# Shaping a nanobody for a Pseudonocardia biotin/lipoyl-containing protein

The target, a biotin/lipoyl-containing protein from Pseudonocardia: MAELVVPRLGVSVTTVTIVEWLAEDGASVLAGDPVLTVATDKTEVEIEAVADGVLRHGAEPESDHPVGAVIGAID

The starting nanobody, numbered sequentially like the target: QVQLVESGGGSVQAGGSLRLSCAASGYISSDYILGWFRQAPGKEREGVAALVPALSVKYYADSVKGRFTVSLDNAKNTVYLQMNSLKPEDTALYYCAAGPYDSGDFDKPERYDYWGQGTQVTVSA

This is the structural model for those sequences.
Amino acid sequence: MAELVVPRLGVSVTTVTIVEWLAEDGASVLAGDPVLTVATDKTEVEIEAVADGVLRHGAEPESDHPVGAVIGAID
Amino acid sequence: QVQLVESGGGSVQAGGSLRLSCAASGYISSDYILGWFRQAPGKEREGVAALVPALSVKYYADSVKGRFTVSLDNAKNTVYLQMNSLKPEDTALYYCAAGPYDSGDFDKPERYDYWGQGTQVTVSA
């Protein structure tokens, strides 16, 4: 199991907002597949799967999360 | 030192596709941001897309989301920009760039240390 966490996107970015999941909860994904779009106050960022496995959503669209928060997993 | 060389530009009709390549000669740290910019005559250079390998994240300008995909082939030390559903407003000189990553400002040219010479993309109506 690999955790999906909010990455450190820069020194001034402390939180992100979940925009949309790009792969369904329970979908099989490969490392490098786009899985999630998040927003900062400046731009949207596409997050990719860090491992192969089954994607688990851990956050809902429009919710805010700090850097380092767990927002999903890949089993 | 890193040198960046773009290729793959050309002329295509609207709706067509092109893939740009940016070959790097030298070491680029995985925590660098690798980006594509474009500049049309009389306009400012604008950010198009970028990726940060160490973070597994990508950035896209709103105007190209869903149409363009940036990627990196580590074995070839080459960054790609796949451009689909091209529009006349995508006509520009496209530049590859690399620099240290320290913020979410993928579209600020001043944050990039290394630049290619550019490759021309022309999209006809």

All structures and outcomes here are computed predictions, and no binding has been measured.

## CDR2, CDR3 and the target's E44–E48 strand

Q: Is S56I, in the binder's CDR2, expected to enhance or reduce affinity?

A: It is expected to reduce it sharply. Binder S56 makes a backbone hydrogen bond with target E48, but the mutant has no reliable pose. Isoleucine could make that bond too, so the contacts leave the loss unexplained. The starting design remains the best design so far, the parent and benchmark for each candidate until replaced.

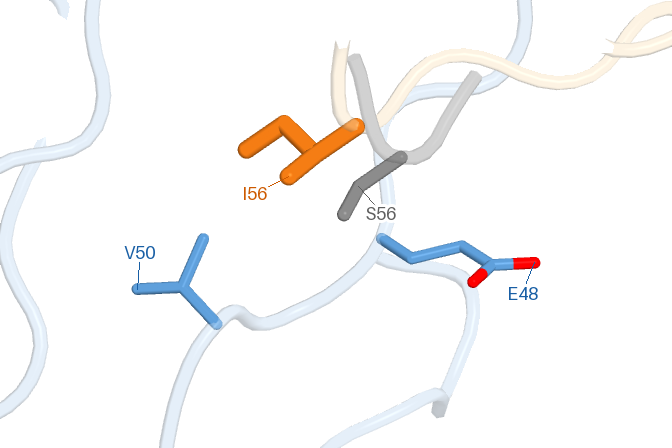
S56I near target E48 and V50, with the old side chain gray, the new one orange and target residues blue. These views use one predicted model apiece and draw its polar contacts as dashes; the discussion ignores those that don't recur across predictions.

Q: True or false: D102E, in CDR3, strengthens predicted binding.

A: False; predicted binding weakens. Binder D102 only grazes target G10 and V11, which hardly explains why a longer acid leaves the pose uncertain.

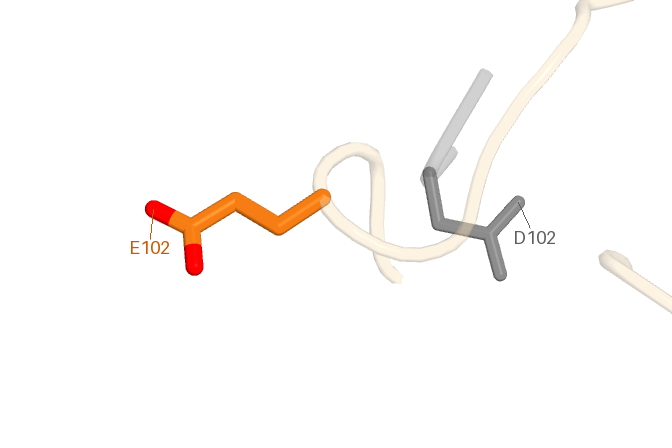
D102E, with no target residue close enough to draw.

Q: I'm considering ordering K58F, in CDR2. Should it bind better or worse?

A: Much worse, by prediction, with no dependable pose. Binder K58 pairs its backbone with target E46, while its side chain lies against target E48 and forms a salt bridge. Phenylalanine removes a positive charge that probably suits this acidic strand.

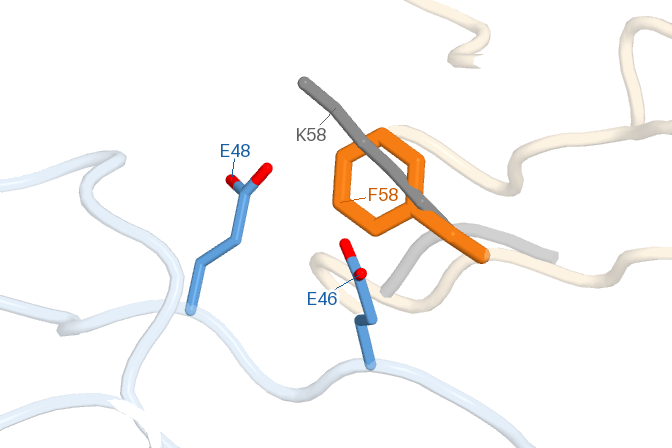
K58F beside target E46 and E48.

Q: Is D102A expected to raise or lower affinity?

A: Neither, so it is set aside. Alanine brushes target G10 and V11 just as aspartate does, suggesting that the charge contributes little.

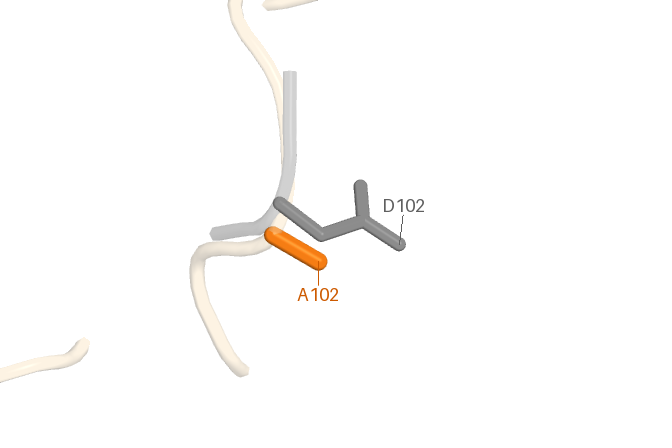
D102A, with no target residue within drawing range.

Q: True or false: L55Y, in CDR2, improves predicted binding.

A: False; it is predicted to weaken. Binder L55 makes only glancing contact with target R8, yet tyrosine leaves the placement uncertain. The ring may be awkward to accommodate, though the contacts do not show why.

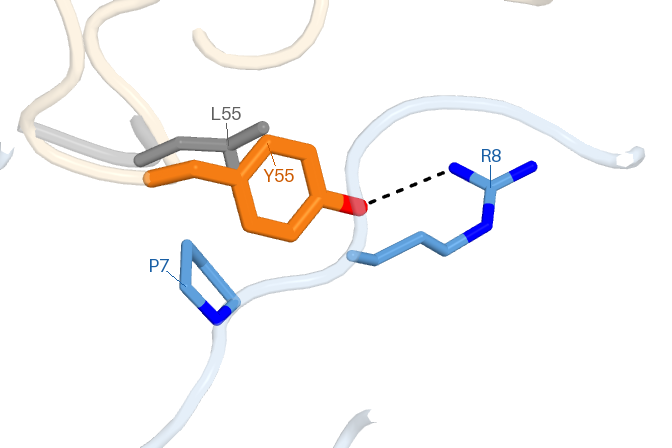
L55Y near target P7 and R8.

Q: Would V57W/Y59E, both in CDR2, be a better or worse binder to order?

A: Far worse, according to the prediction, and no convincing pose emerges. Binder V57 nestles against target L9, V45 and I47, and binder Y59 rests on target T43 and V45. Tryptophan may crowd the first site, while glutamate trades a ring for negative charge beside an acidic strand. Either could be responsible.

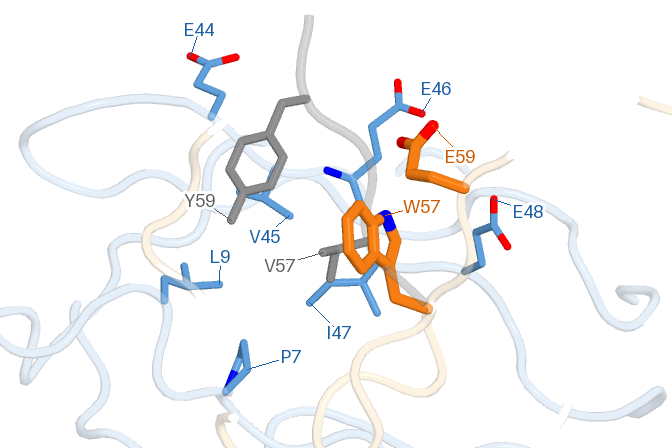
V57W/Y59E with target P7, L9 and the E44–E48 strand.

## The target's loops and the strand beside them

Q: Is S103I/F106W, in CDR3, expected to enhance or reduce affinity?

A: It is expected to do neither, and is not kept. Binder residue 103 skims target L9 and G10 before and after. Binder W106 packs against and hydrogen-bonds to target T43, which F106 only grazes, but these added contacts bring the pair no net benefit.

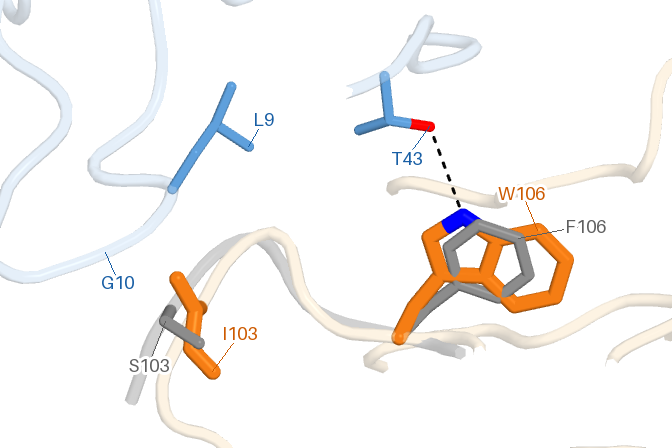
S103I/F106W near target L9, G10 and T43.

Q: True or false: S56F/D102A strengthens predicted binding.

A: True, predicted binding improves, making this the best design so far. Binder F56 keeps the backbone bond to target E48 and lays its ring against target E48 and V50. Binder A102 just brushes target V11, and binder V57 loses its packing with target I47. Since D102A alone is neutral, the ring's new packing probably supplies the gain.

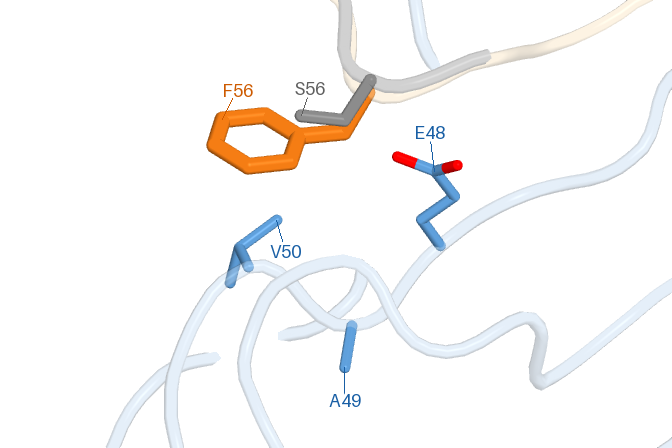
S56F beside target E48, A49 and V50.

Q: If I order L55I/K58F, should I expect better or worse binding?

A: Expect much worse, with no trustworthy pose. Binder L55 only skirts target P7 and R8, whereas replacing binder K58 again removes the salt bridge to target E48. K58F alone is damaging in the starting design and could account for this; the effect of L55I remains unknown.

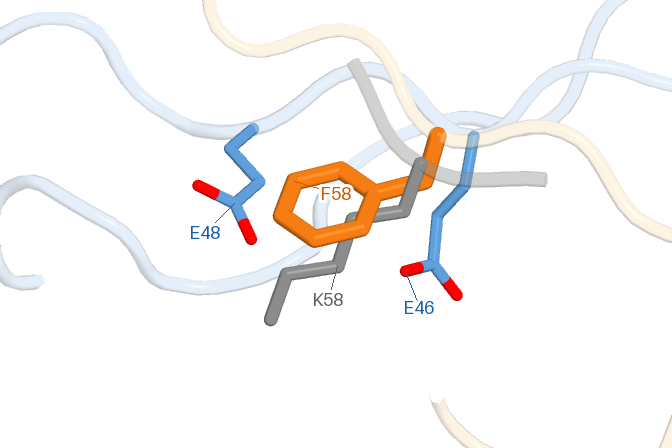
K58F with target E46 and E48.

Q: Is K58T/Y101R, spanning CDR2 and CDR3, expected to raise or lower affinity?

A: It is expected to lower it, and the pose changes. Binder T58 has no lasting target contact. Binder Y101 packs against target L9 and hydrogen-bonds to its backbone, whereas R101 forms a salt bridge with target E46. That bridge apparently cannot replace two lost anchors, though the mutations' shares cannot be separated.

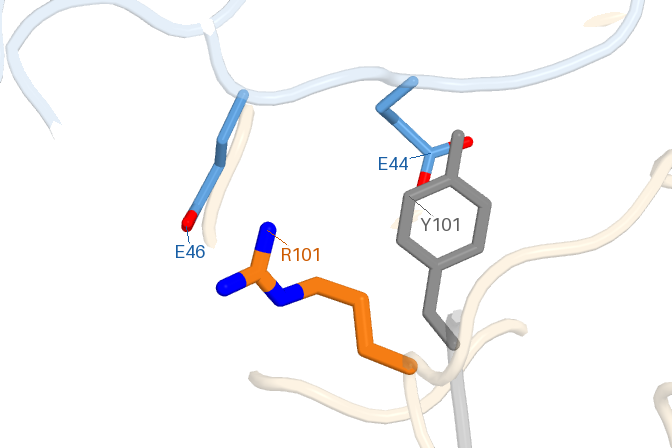
Y101R near target E44 and E46, with the old binder laid onto the new pose.

Q: True or false: F56G strengthens predicted binding.

A: False; predicted binding falls steeply and the pose becomes unreliable. Glycine removes the ring that covers target E48 and V50. Serine holds a pose without that ring, so glycine's flexibility may also unsettle the backbone pairing with target E48.

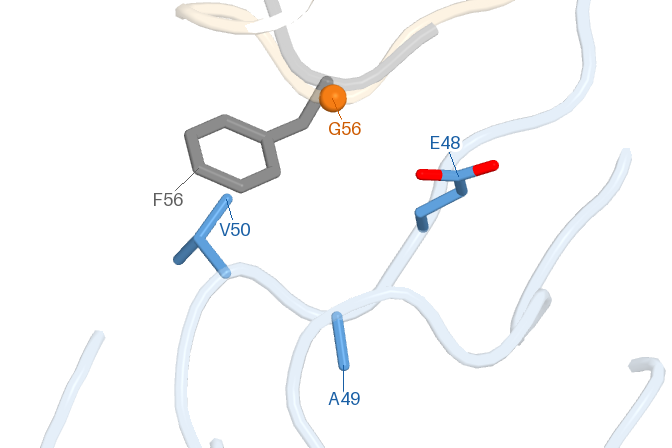
F56G beside target E48, A49 and V50.

Q: I'm weighing I33S/S103G, in CDR1 and CDR3. Is it likely to bind better or worse?

A: Worse; predicted binding drops. Binder residue 33 has no steady target contact either way, and binder G103 adds only a light touch on target K42 to those on L9 and G10. Elsewhere, binder Y59 leaves target T43 and V45, binder F106 takes them up, and binder Y60 meets target E46. Either mutation might cause this rearrangement.

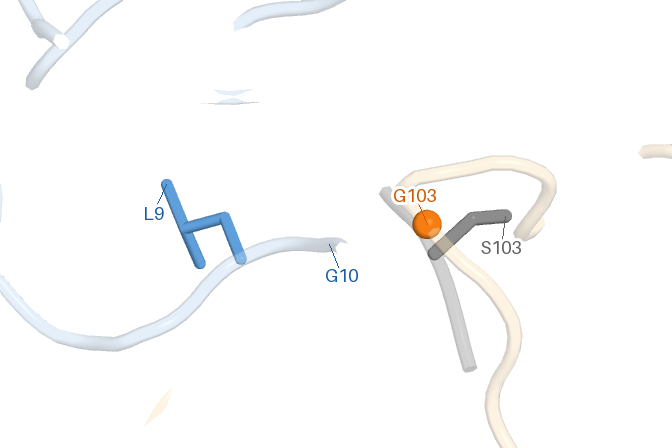
S103G near target L9 and G10.

## CDR3 and the surface around target L9

Q: Is G104N, in CDR3, expected to enhance or reduce affinity?

A: It is expected to enhance it, and becomes the best design so far. Binder G104 merely grazes target L9, while N104 makes a backbone hydrogen bond with it and another hydrogen bond to target T40. Binder V57 also gains packing with target P7. A small polar side chain seems to tie CDR3 to both target loops.

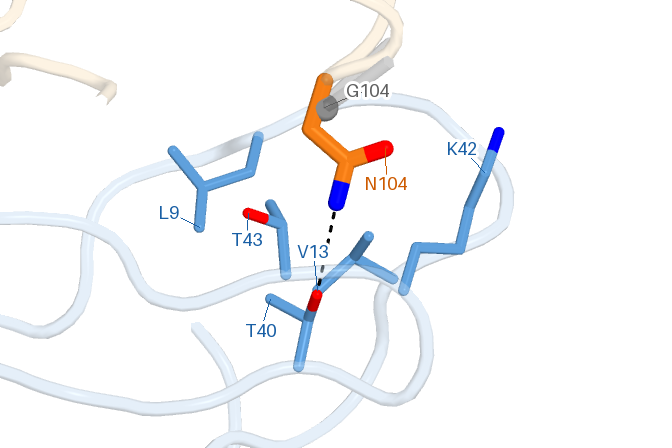
G104N among target L9, V13, T40, K42 and T43.

Q: True or false: Y101H improves predicted binding.

A: False; the prediction is essentially unchanged, so tyrosine stays. Histidine still packs against target L9 but loses the hydrogen bond to its backbone. The ring's packing may matter more than that bond.

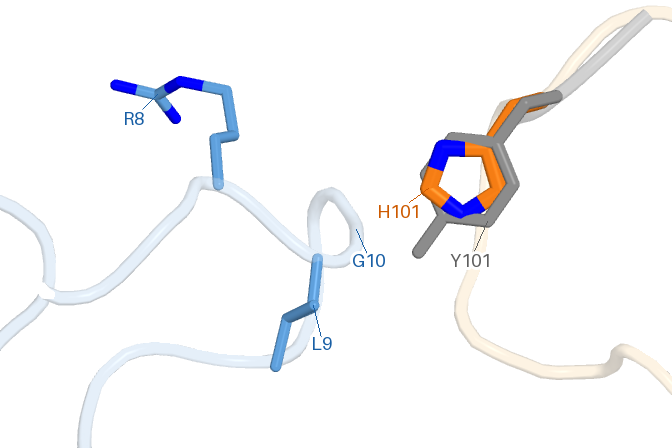
Y101H beside target R8, L9 and G10.

Q: Would S103G on its own be better or worse to order?

A: Worse, as modelled. Both residues only skim target L9 and G10, but binder N104 loses its backbone bond to target L9, and binder V57 slips off target P7. Glycine may loosen the loop that positions its neighbor, which could also contribute to the I33S/S103G result.

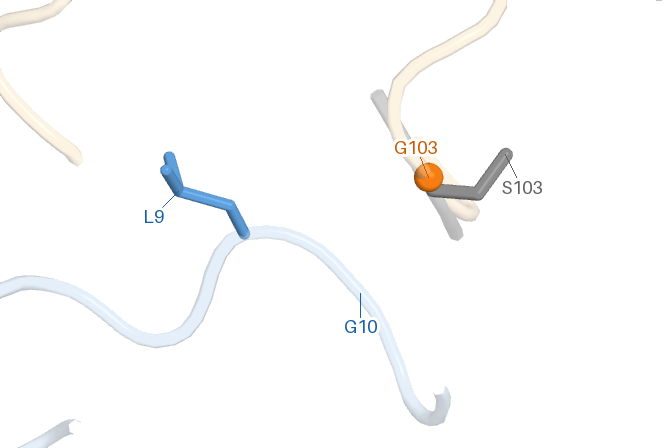
S103G alongside target L9 and G10.

Q: Is V57F expected to raise or lower affinity?

A: It is expected to lower it greatly, leaving no credible pose. Binder V57 now sits against target P7 and V45. Together with the candidate containing V57W, this suggests the space is too tight for an aromatic ring.

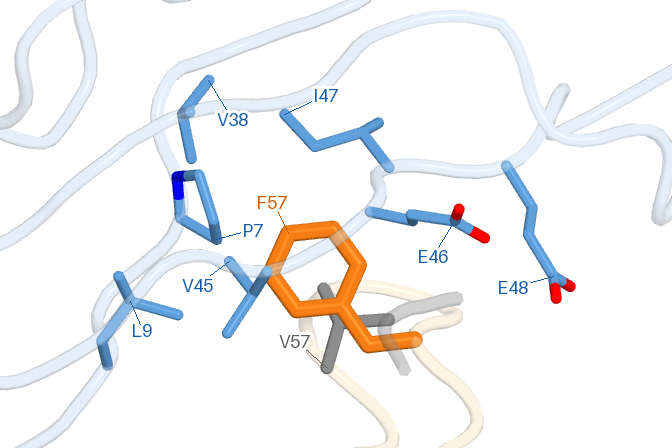
V57F amid target P7, L9, V38, V45 and I47.

Q: True or false: N104D strengthens predicted binding.

A: True, predicted binding improves greatly, and this is now the best design so far. Binder D104 keeps the hydrogen bonds to target L9 and T40, and adds packing and a salt bridge with target K42. Aspartate is nearly the same shape as asparagine, so its charge is the likely advantage.

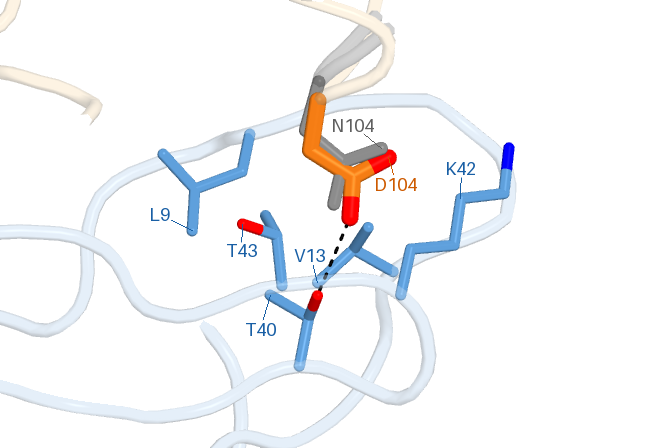
N104D with target L9, V13, T40, K42 and T43.

Q: Should I expect better or worse binding if I order D31T/Y101L, in CDR1 and CDR3?

A: Worse is the prediction, so it is not kept. Binder residue 31 makes no persistent target contact either way. Binder L101 only grazes target R8 and L9, giving up tyrosine's packing and hydrogen bond, and binder Y59 leaves target T43 and V45. Binder L55, Y60 and D104 gain contacts with target P7, E46 and V13, respectively, without compensating. Losing the ring is a plausible cause, but D31T cannot be excluded.

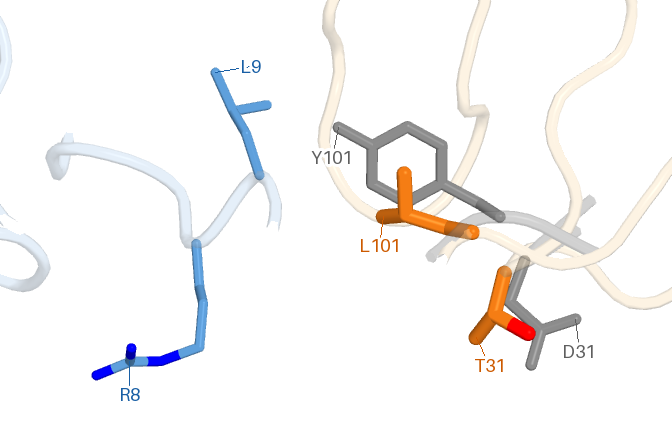
D31T/Y101L, with target R8 and L9 shown.

## What the target wants from a binder

The best design overall carries S56F, D102A and G104D, the last reached through asparagine. Its interface is modelled with confidence, and it is predicted to bind far better than the starting design.

Its sequence: QVQLVESGGGSVQAGGSLRLSCAASGYISSDYILGWFRQAPGKEREGVAALVPALFVKYYADSVKGRFTVSLDNAKNTVYLQMNSLKPEDTALYYCAAGPYASDDFDKPERYDYWGQGTQVTVSA

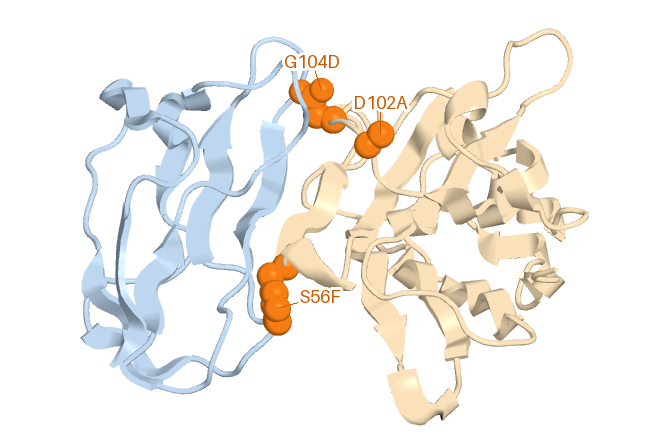
The final complex, with the target pale blue, the binder pale orange and side chains that differ from the start as orange spheres.

The predictions favor a CDR2 that pairs its backbone with the target's acidic strand through binder positions 56 and 58. They prefer phenylalanine at 56 to cover target V50, a compact valine at 57 against target P7, L9 and V45, and lysine at 58 to meet target E48. Binder Y59 rests on target T43 and V45, and framework K65 forms a salt bridge with target E44, though neither is tested alone.

In CDR3, the predictions favor a tyrosine or histidine ring at 101 against target L9, and aspartate at 104 to link target L9, T40 and K42. Binder D105, never varied, also pairs with that lysine. Position 102 accepts aspartate or alanine.

They disfavor glycine at binder positions 56 and 103, isoleucine at 56, aromatic bulk at 57, losing lysine at 58, tyrosine at 55 and glutamate at 102. The modelled gains come from adding a well-matched side chain while keeping the strand pairing intact.